# Mutating a minibinder against a bacterial MoaD/ThiS family protein

The target, a bacterial MoaD/ThiS family protein: MGKHPTHTIPITVRFITIMQSYSGQREIQMDLPHDPNQAIEIIIDKFHIPWKGNLEKRARIFINKKFSNAFIKSGERLNADDVIAFIPISGGG

The starting design, a 63-residue minibinder: EEDDDEDNDKKRLKKQAKKLKKQLIEEIKRNGKHGSSSSSPIKRLKSQFDDLKDVLGPLEEED

The target site has a hydrophobic middle (Ile16, Phe62, Phe67, Ile87 and Ile89) accompanied by positive charges (Arg14, Arg26, Arg60, Lys65 and Lys66). The binder lays two helices against it. All structures and binding changes here come from computation, not measurement. Each variant is built on and compared with the best design so far, called the reference.

## L13I/P58K

What do L13I in the first helix and P58K in the second do? The variant is predicted to bind more tightly and becomes the reference. Binder Ile13 keeps leucine's contacts with target Phe67, Ile87 and Ile89 but leaves Phe62. Where proline had no steady contact, Lys58 reaches target Phe62 and Lys65, despite nearing the like-charged Arg14. Removing proline may also suit the helix.

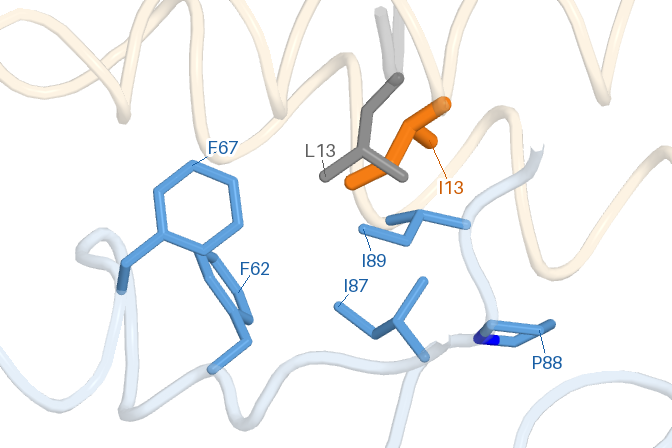
L13I beside target Phe62, Phe67, Ile87 and Ile89, with the old side chain gray, the new one orange and target residues blue. Dashes in these pictures mark polar contacts in a single prediction; the description keeps to bonds found in a majority of the models.

## Q48N/L52Y

How does the second helix take Q48N/L52Y? The modelled interaction gets stronger, and both mutations stay. Binder Asn48 touches target Thr17, as glutamine did. Tyr52 retains leucine's packing against target Ile16 and Thr17, adds Ile87 and hydrogen-bonds to the Pro88 backbone. A ring tipped with a hydroxyl plausibly suits this spot, though neither mutation is tested alone.

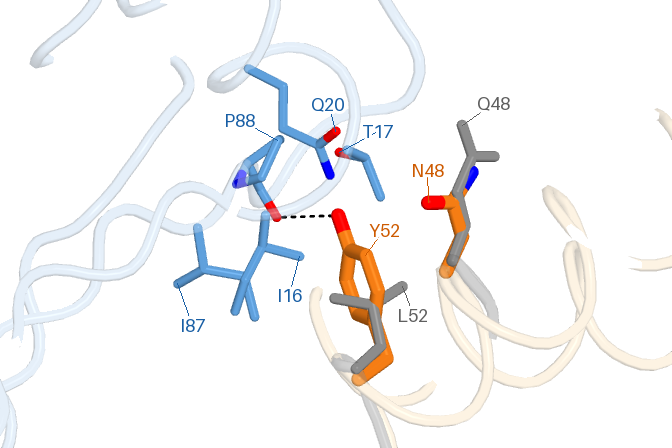
L52Y and Q48N with target Ile16, Thr17, Ile87 and Pro88.

## R12L/E61M

What if R12L/E61M trades charges for hydrophobic side chains? This is predicted to weaken binding, so the reference stands. Binder Leu12 still touches target Ile89 and removes a positive charge near Arg60. Met61, however, loses glutamate's packing and salt bridge with target Lys65, which may outweigh that relief.

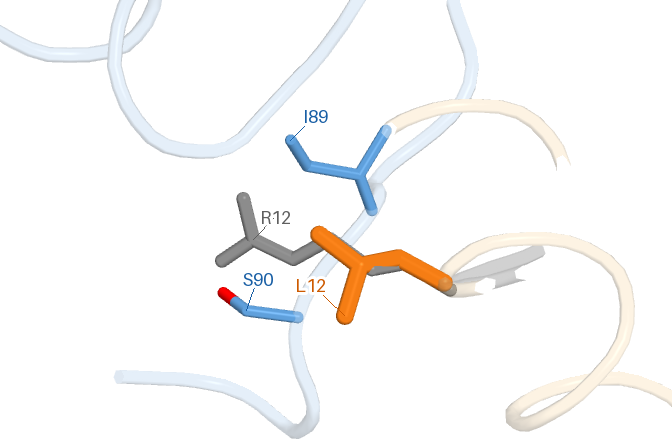
R12L near target Ile89 and Ser90.

## D9A/D51N

What follows when D9A/D51N removes an acid from each helix? The variant is far inferior by the score and is dropped. In the reference, binder Asp9 forms a salt bridge with target Arg60, and Asp51 with target Arg14 and Arg26. The variant cannot be placed reliably on the target, so lost charge pairing is only a likely cause.

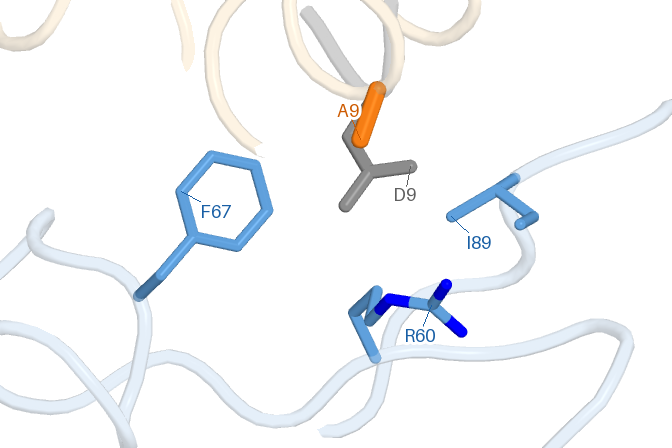
D9A with target Arg60, Phe67 and Ile89.

## D9S/I13N

How do the small polar side chains of D9S/I13N fare in the first helix? They are predicted to be very damaging and are not kept. No dependable binding arrangement emerges. Serine cannot reproduce the salt bridge to target Arg60, and asparagine seems a poor match for target Phe67, Ile87 and Ile89, which binder Ile13 covers in the reference.

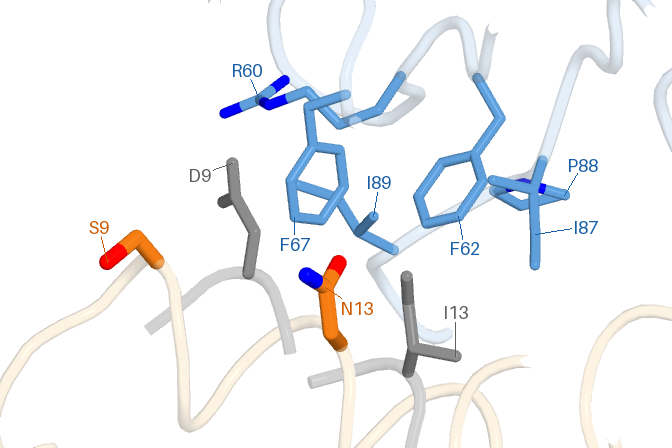
I13N and D9S, overlaid on the reference pose, with target Arg60, Phe67, Ile87 and Ile89.

## K18R/S47N

Does the conservative pair K18R/S47N make a difference? It is predicted to strengthen binding and gives a new reference. Binder position 18 has no steady target contact as lysine or arginine, while Asn47 only grazes target Arg26, to which serine made a hydrogen bond. These contacts do not explain the gain.

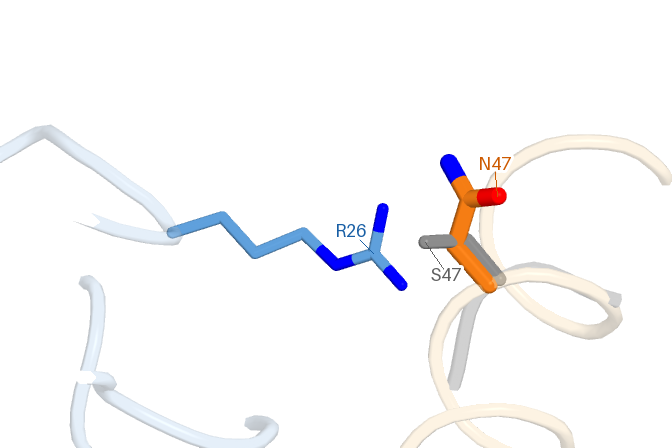
S47N next to target Arg26.

## K19T/N47W

What about K19T/N47W, at the margins of the interface? The variant is predicted to bind far more weakly and is set aside. In the reference, binder Lys19 just brushes target Gly91 and Gly92, and Asn47 brushes target Arg26. Bulky tryptophan may fit badly, or threonine may unsettle the first helix, but the modelled complex is too uncertain to say.

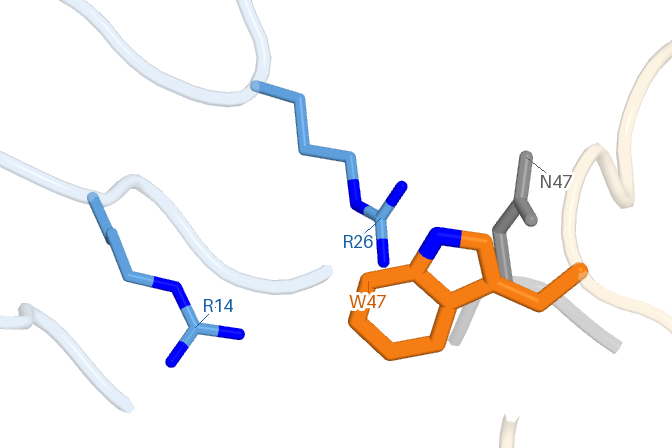
N47W, superimposed on the reference pose, near target Arg14 and Arg26.

## N48D/E62L

What happens when N48D/E62L adds one acid to the second helix and removes another? The pair is predicted to be tolerated, with about the same binding, and the reference is unchanged. Binder Asp48 still rests on target Thr17, and Leu62 on target Lys65, suggesting that neither contact depends much on charge here.

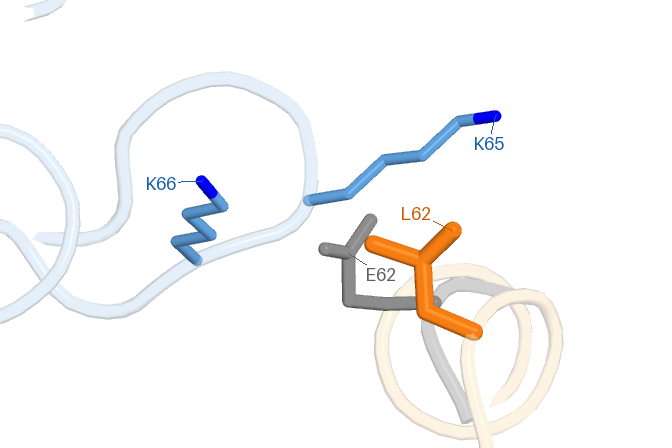
E62L alongside target Lys65 and Lys66.

## D4E/K10Y

How does D4E/K10Y, a longer acid and a new ring, compare? The modelled interaction gets weaker, so neither is retained. Binder loop position 4 still has no steady partner, while Tyr10 settles against target Phe67, which lysine only skimmed. Packing is gained elsewhere too, but binder Lys58 leaves target Phe62 and Lys65, so the rearrangement may cost more than it provides.

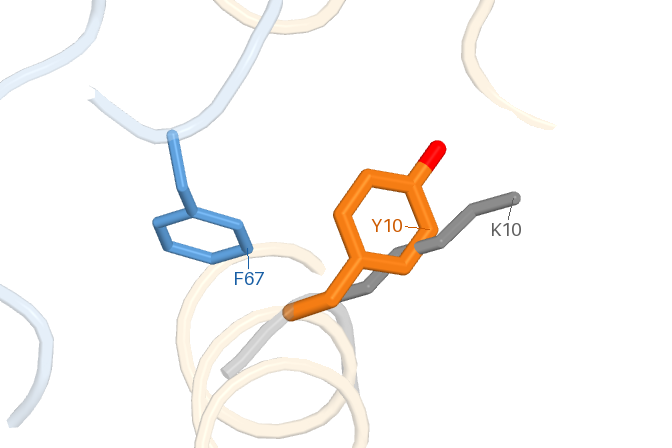
K10Y beside target Phe67.

## N47M/L59F

What do the larger side chains of N47M/L59F do on the second helix? The variant is inferior by the score and is discarded. Binder Met47 meets target Arg26 more fully than asparagine did, but Phe59 loses leucine's packing against target Phe62 and Phe67. The rigid ring may not fit where leucine does.

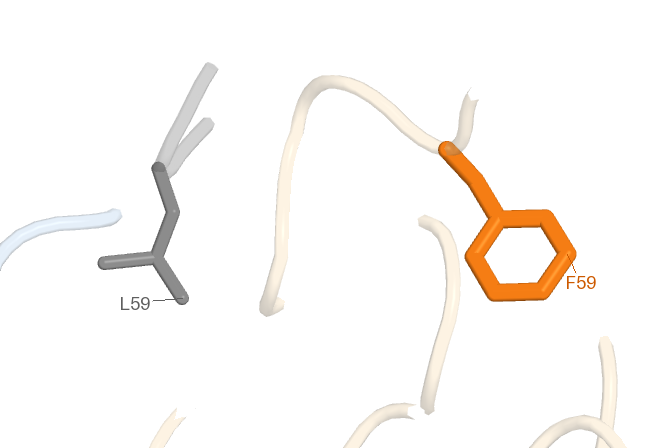
L59F, with the old binder laid onto the new pose and no target residue close enough to draw.

## D9A/K11R

How does D9A fare when paired with K11R? This combination is predicted to be advantageous and is carried forward. Binder Ala9 keeps target Phe67 but gives up Arg60, while position 11 stays out of steady contact. New salt bridges join binder Asp5 to target Arg60 and binder Glu62 to target Lys66, perhaps compensating. Asp9 thus looks dispensable, which casts suspicion on D51N and I13N in the earlier pairs.

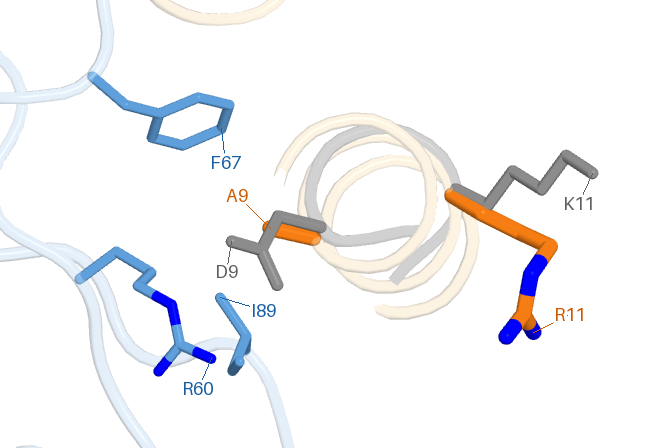
D9A and K11R with target Arg60, Phe67 and Ile89.

## R12S/K14A

Does it matter if R12S/K14A strips positive charge from the first helix? Predicted binding is essentially unchanged, and the reference stays. Binder Ser12 preserves arginine's packing against target Ile89 and hydrogen-bonds to its backbone. Position 14 has no steady contact either way, so neither charge appears essential.

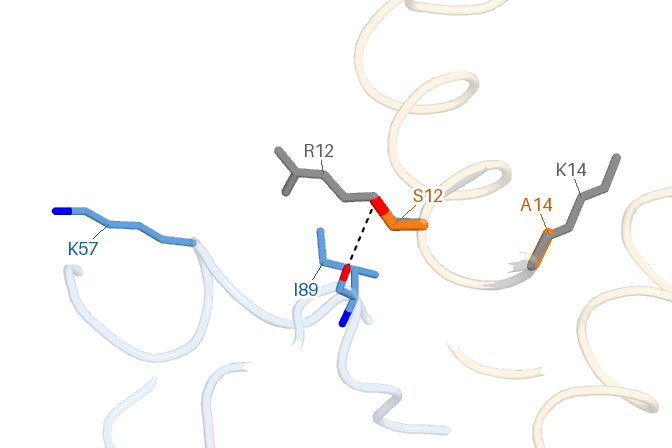
R12S and K14A with target Lys57 and Ile89.

## E6K/A9L/Q16I

What comes of E6K/A9L/Q16I, which reverses a charge and makes the first helix more hydrophobic? The variant is predicted to bind more tightly and takes over as the reference. Binder Leu9 extends alanine's contact with target Phe67 to Arg60 and Ile89. The binder's Ile16 adds target Ile89 to glutamine's contact with Ser90. Lys6 lets go of target Phe67, and binder Asp4 replaces Asp5 opposite target Arg60. Fuller burial of target Ile89 is a plausible explanation.

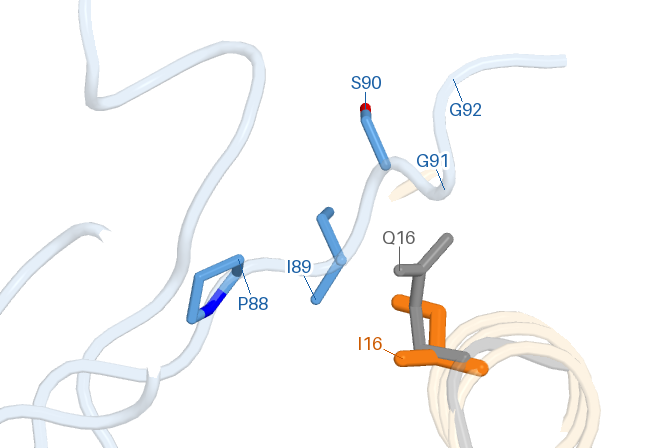
Q16I near target Pro88, Ile89 and Ser90.

## K10Y/N47E

Where does K10Y/N47E land? It is about level by the score and is not adopted. This time binder Tyr10, like the lysine it replaces, has no steady target contact. Glu47 lies against target Arg26 as asparagine did, without forming a salt bridge. Salt bridges to target Arg14 and Lys66 disappear elsewhere, at no evident net cost.

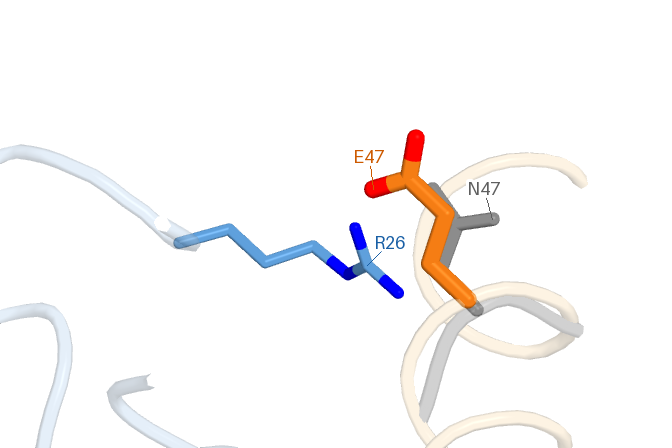
N47E beside target Arg26.

## N48D/K58L/E61R

What if N48D/K58L/E61R redistributes charge along the second helix? The modelled interaction gets much weaker, and the reference holds. Binder Asp48 keeps target Thr17, and Leu58 keeps target Phe62 and Lys65. Arg61, though, loses glutamate's packing and salt bridge with target Lys65. That echoes E61M and suggests the acid matters, although neither variant isolates it.

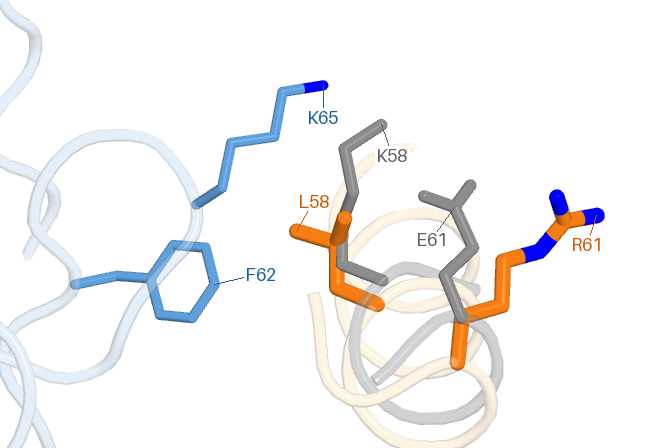
K58L and E61R near target Phe62 and Lys65, with the old binder laid onto the new pose.

## V55Y/L59M

How does the hydrophobic middle of the site respond to V55Y/L59M? The pair is predicted to weaken binding greatly and is left behind. Binder Tyr55 adds target Ala85 to valine's contacts with Phe62 and Ile87, while Met59 keeps target Phe62 but loses Phe67. Binder Ile13 also parts from target Phe67 and Ile87, and Asp51 from target Arg14. The larger tyrosine may be wedging the surfaces apart.

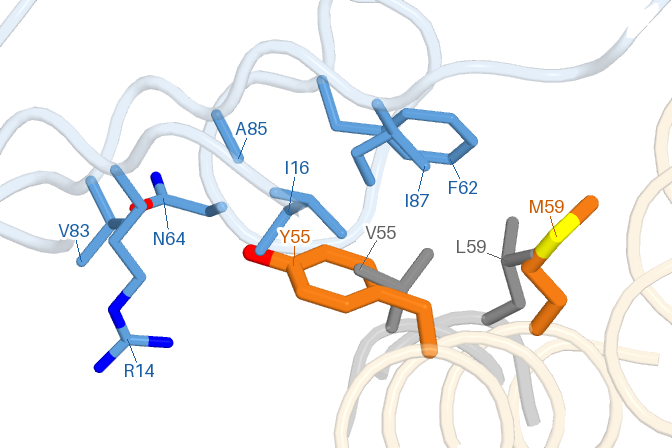
V55Y and L59M with target Phe62, Ala85 and Ile87.

## D3Y/D51Q

What is the effect of neutralizing a loop acid and a helix acid with D3Y/D51Q? The variant is predicted to bind far more weakly and is not kept. Binder position 3 has no steady contact before or after. Gln51 still touches target Ile16 but lacks aspartate's salt bridges to Arg14 and Arg26, the likeliest source of the loss.

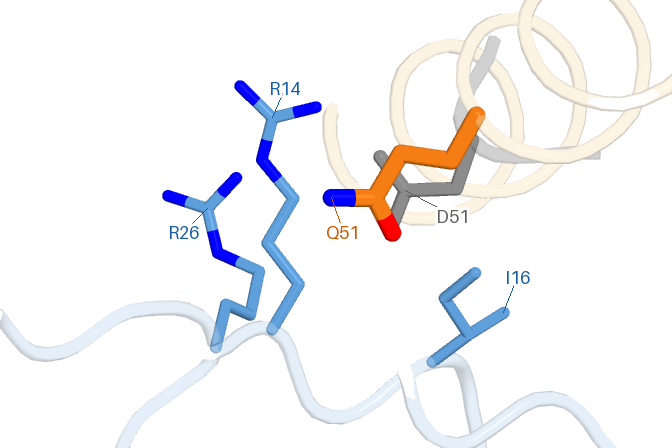
D51Q with target Arg14, Ile16 and Arg26.

## I13R/D51Q

And if I13R accompanies D51Q? The result is far inferior by the score, leaving the reference in place. With no trustworthy model of this complex, only the old contacts offer clues. Binder Arg13 would bring a charge to hydrophobic target Phe67, Ile87 and Ile89, while Gln51 cannot balance the charge of target Arg14 and Arg26.

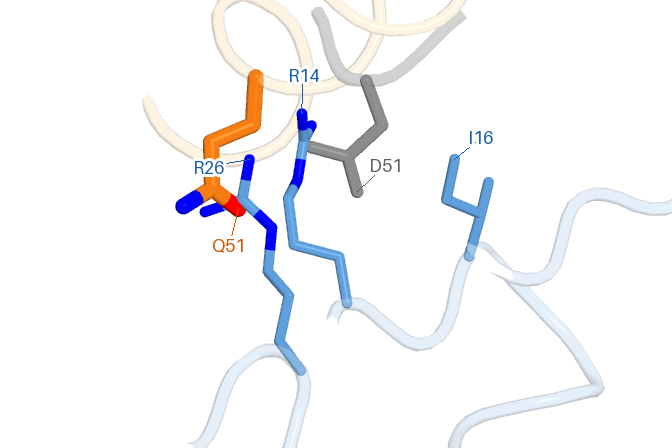
D51Q, overlaid on the reference pose, with target Arg14, Ile16 and Arg26.

## What this target wants

The best design is the one reached with E6K/A9L/Q16I: EEDDDKDNLKRRIKKIARKLKKQLIEEIKRNGKHGSSSSSPIKRLKNNFDDYKDVLGKLEEED

Relative to the start, it carries E6K/D9L/K11R/L13I/Q16I/K18R/S47N/Q48N/L52Y/P58K. It is predicted to bind far more tightly, and its interface is modelled with confidence.

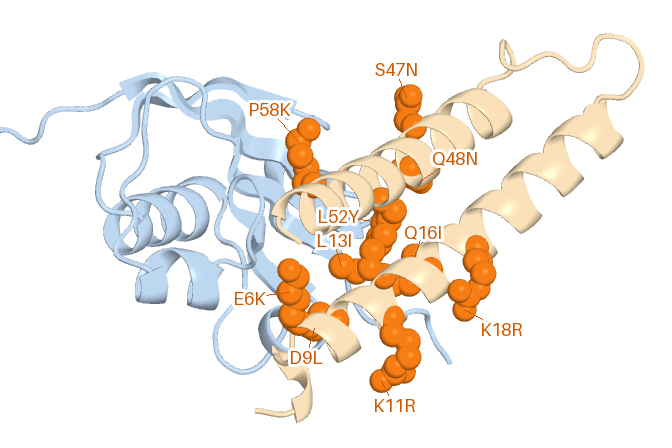
The final complex, with the target pale blue, the binder pale orange and side chains that differ from the start as orange spheres.

Because the mutations come in groups, preferences at single positions are inferences. On the binder's first helix, the predictions favor aliphatic Leu9, Ile13 and Ile16 over the patch around target Phe67 and Ile89. On the second, they favor Tyr52, which combines packing with a hydrogen bond to the target backbone, and modestly sized Val55 and Leu59 against target Phe62. The long side chain of binder Lys58 spans target Phe62 and Lys65.

Around this core, the predictions favor well-placed acids: binder Asp51 for target Arg14 and Arg26, and binder Glu61 for target Lys65. Target Arg60 can take its acidic partner from several binder positions, and binder Asp54 and Glu62 supply further salt bridges. The changes to avoid, judging by the predictions, are polar or charged side chains at binder position 13, loss of the acid at 51 or 61, and bulky aromatic rings at 47, 55 or 59.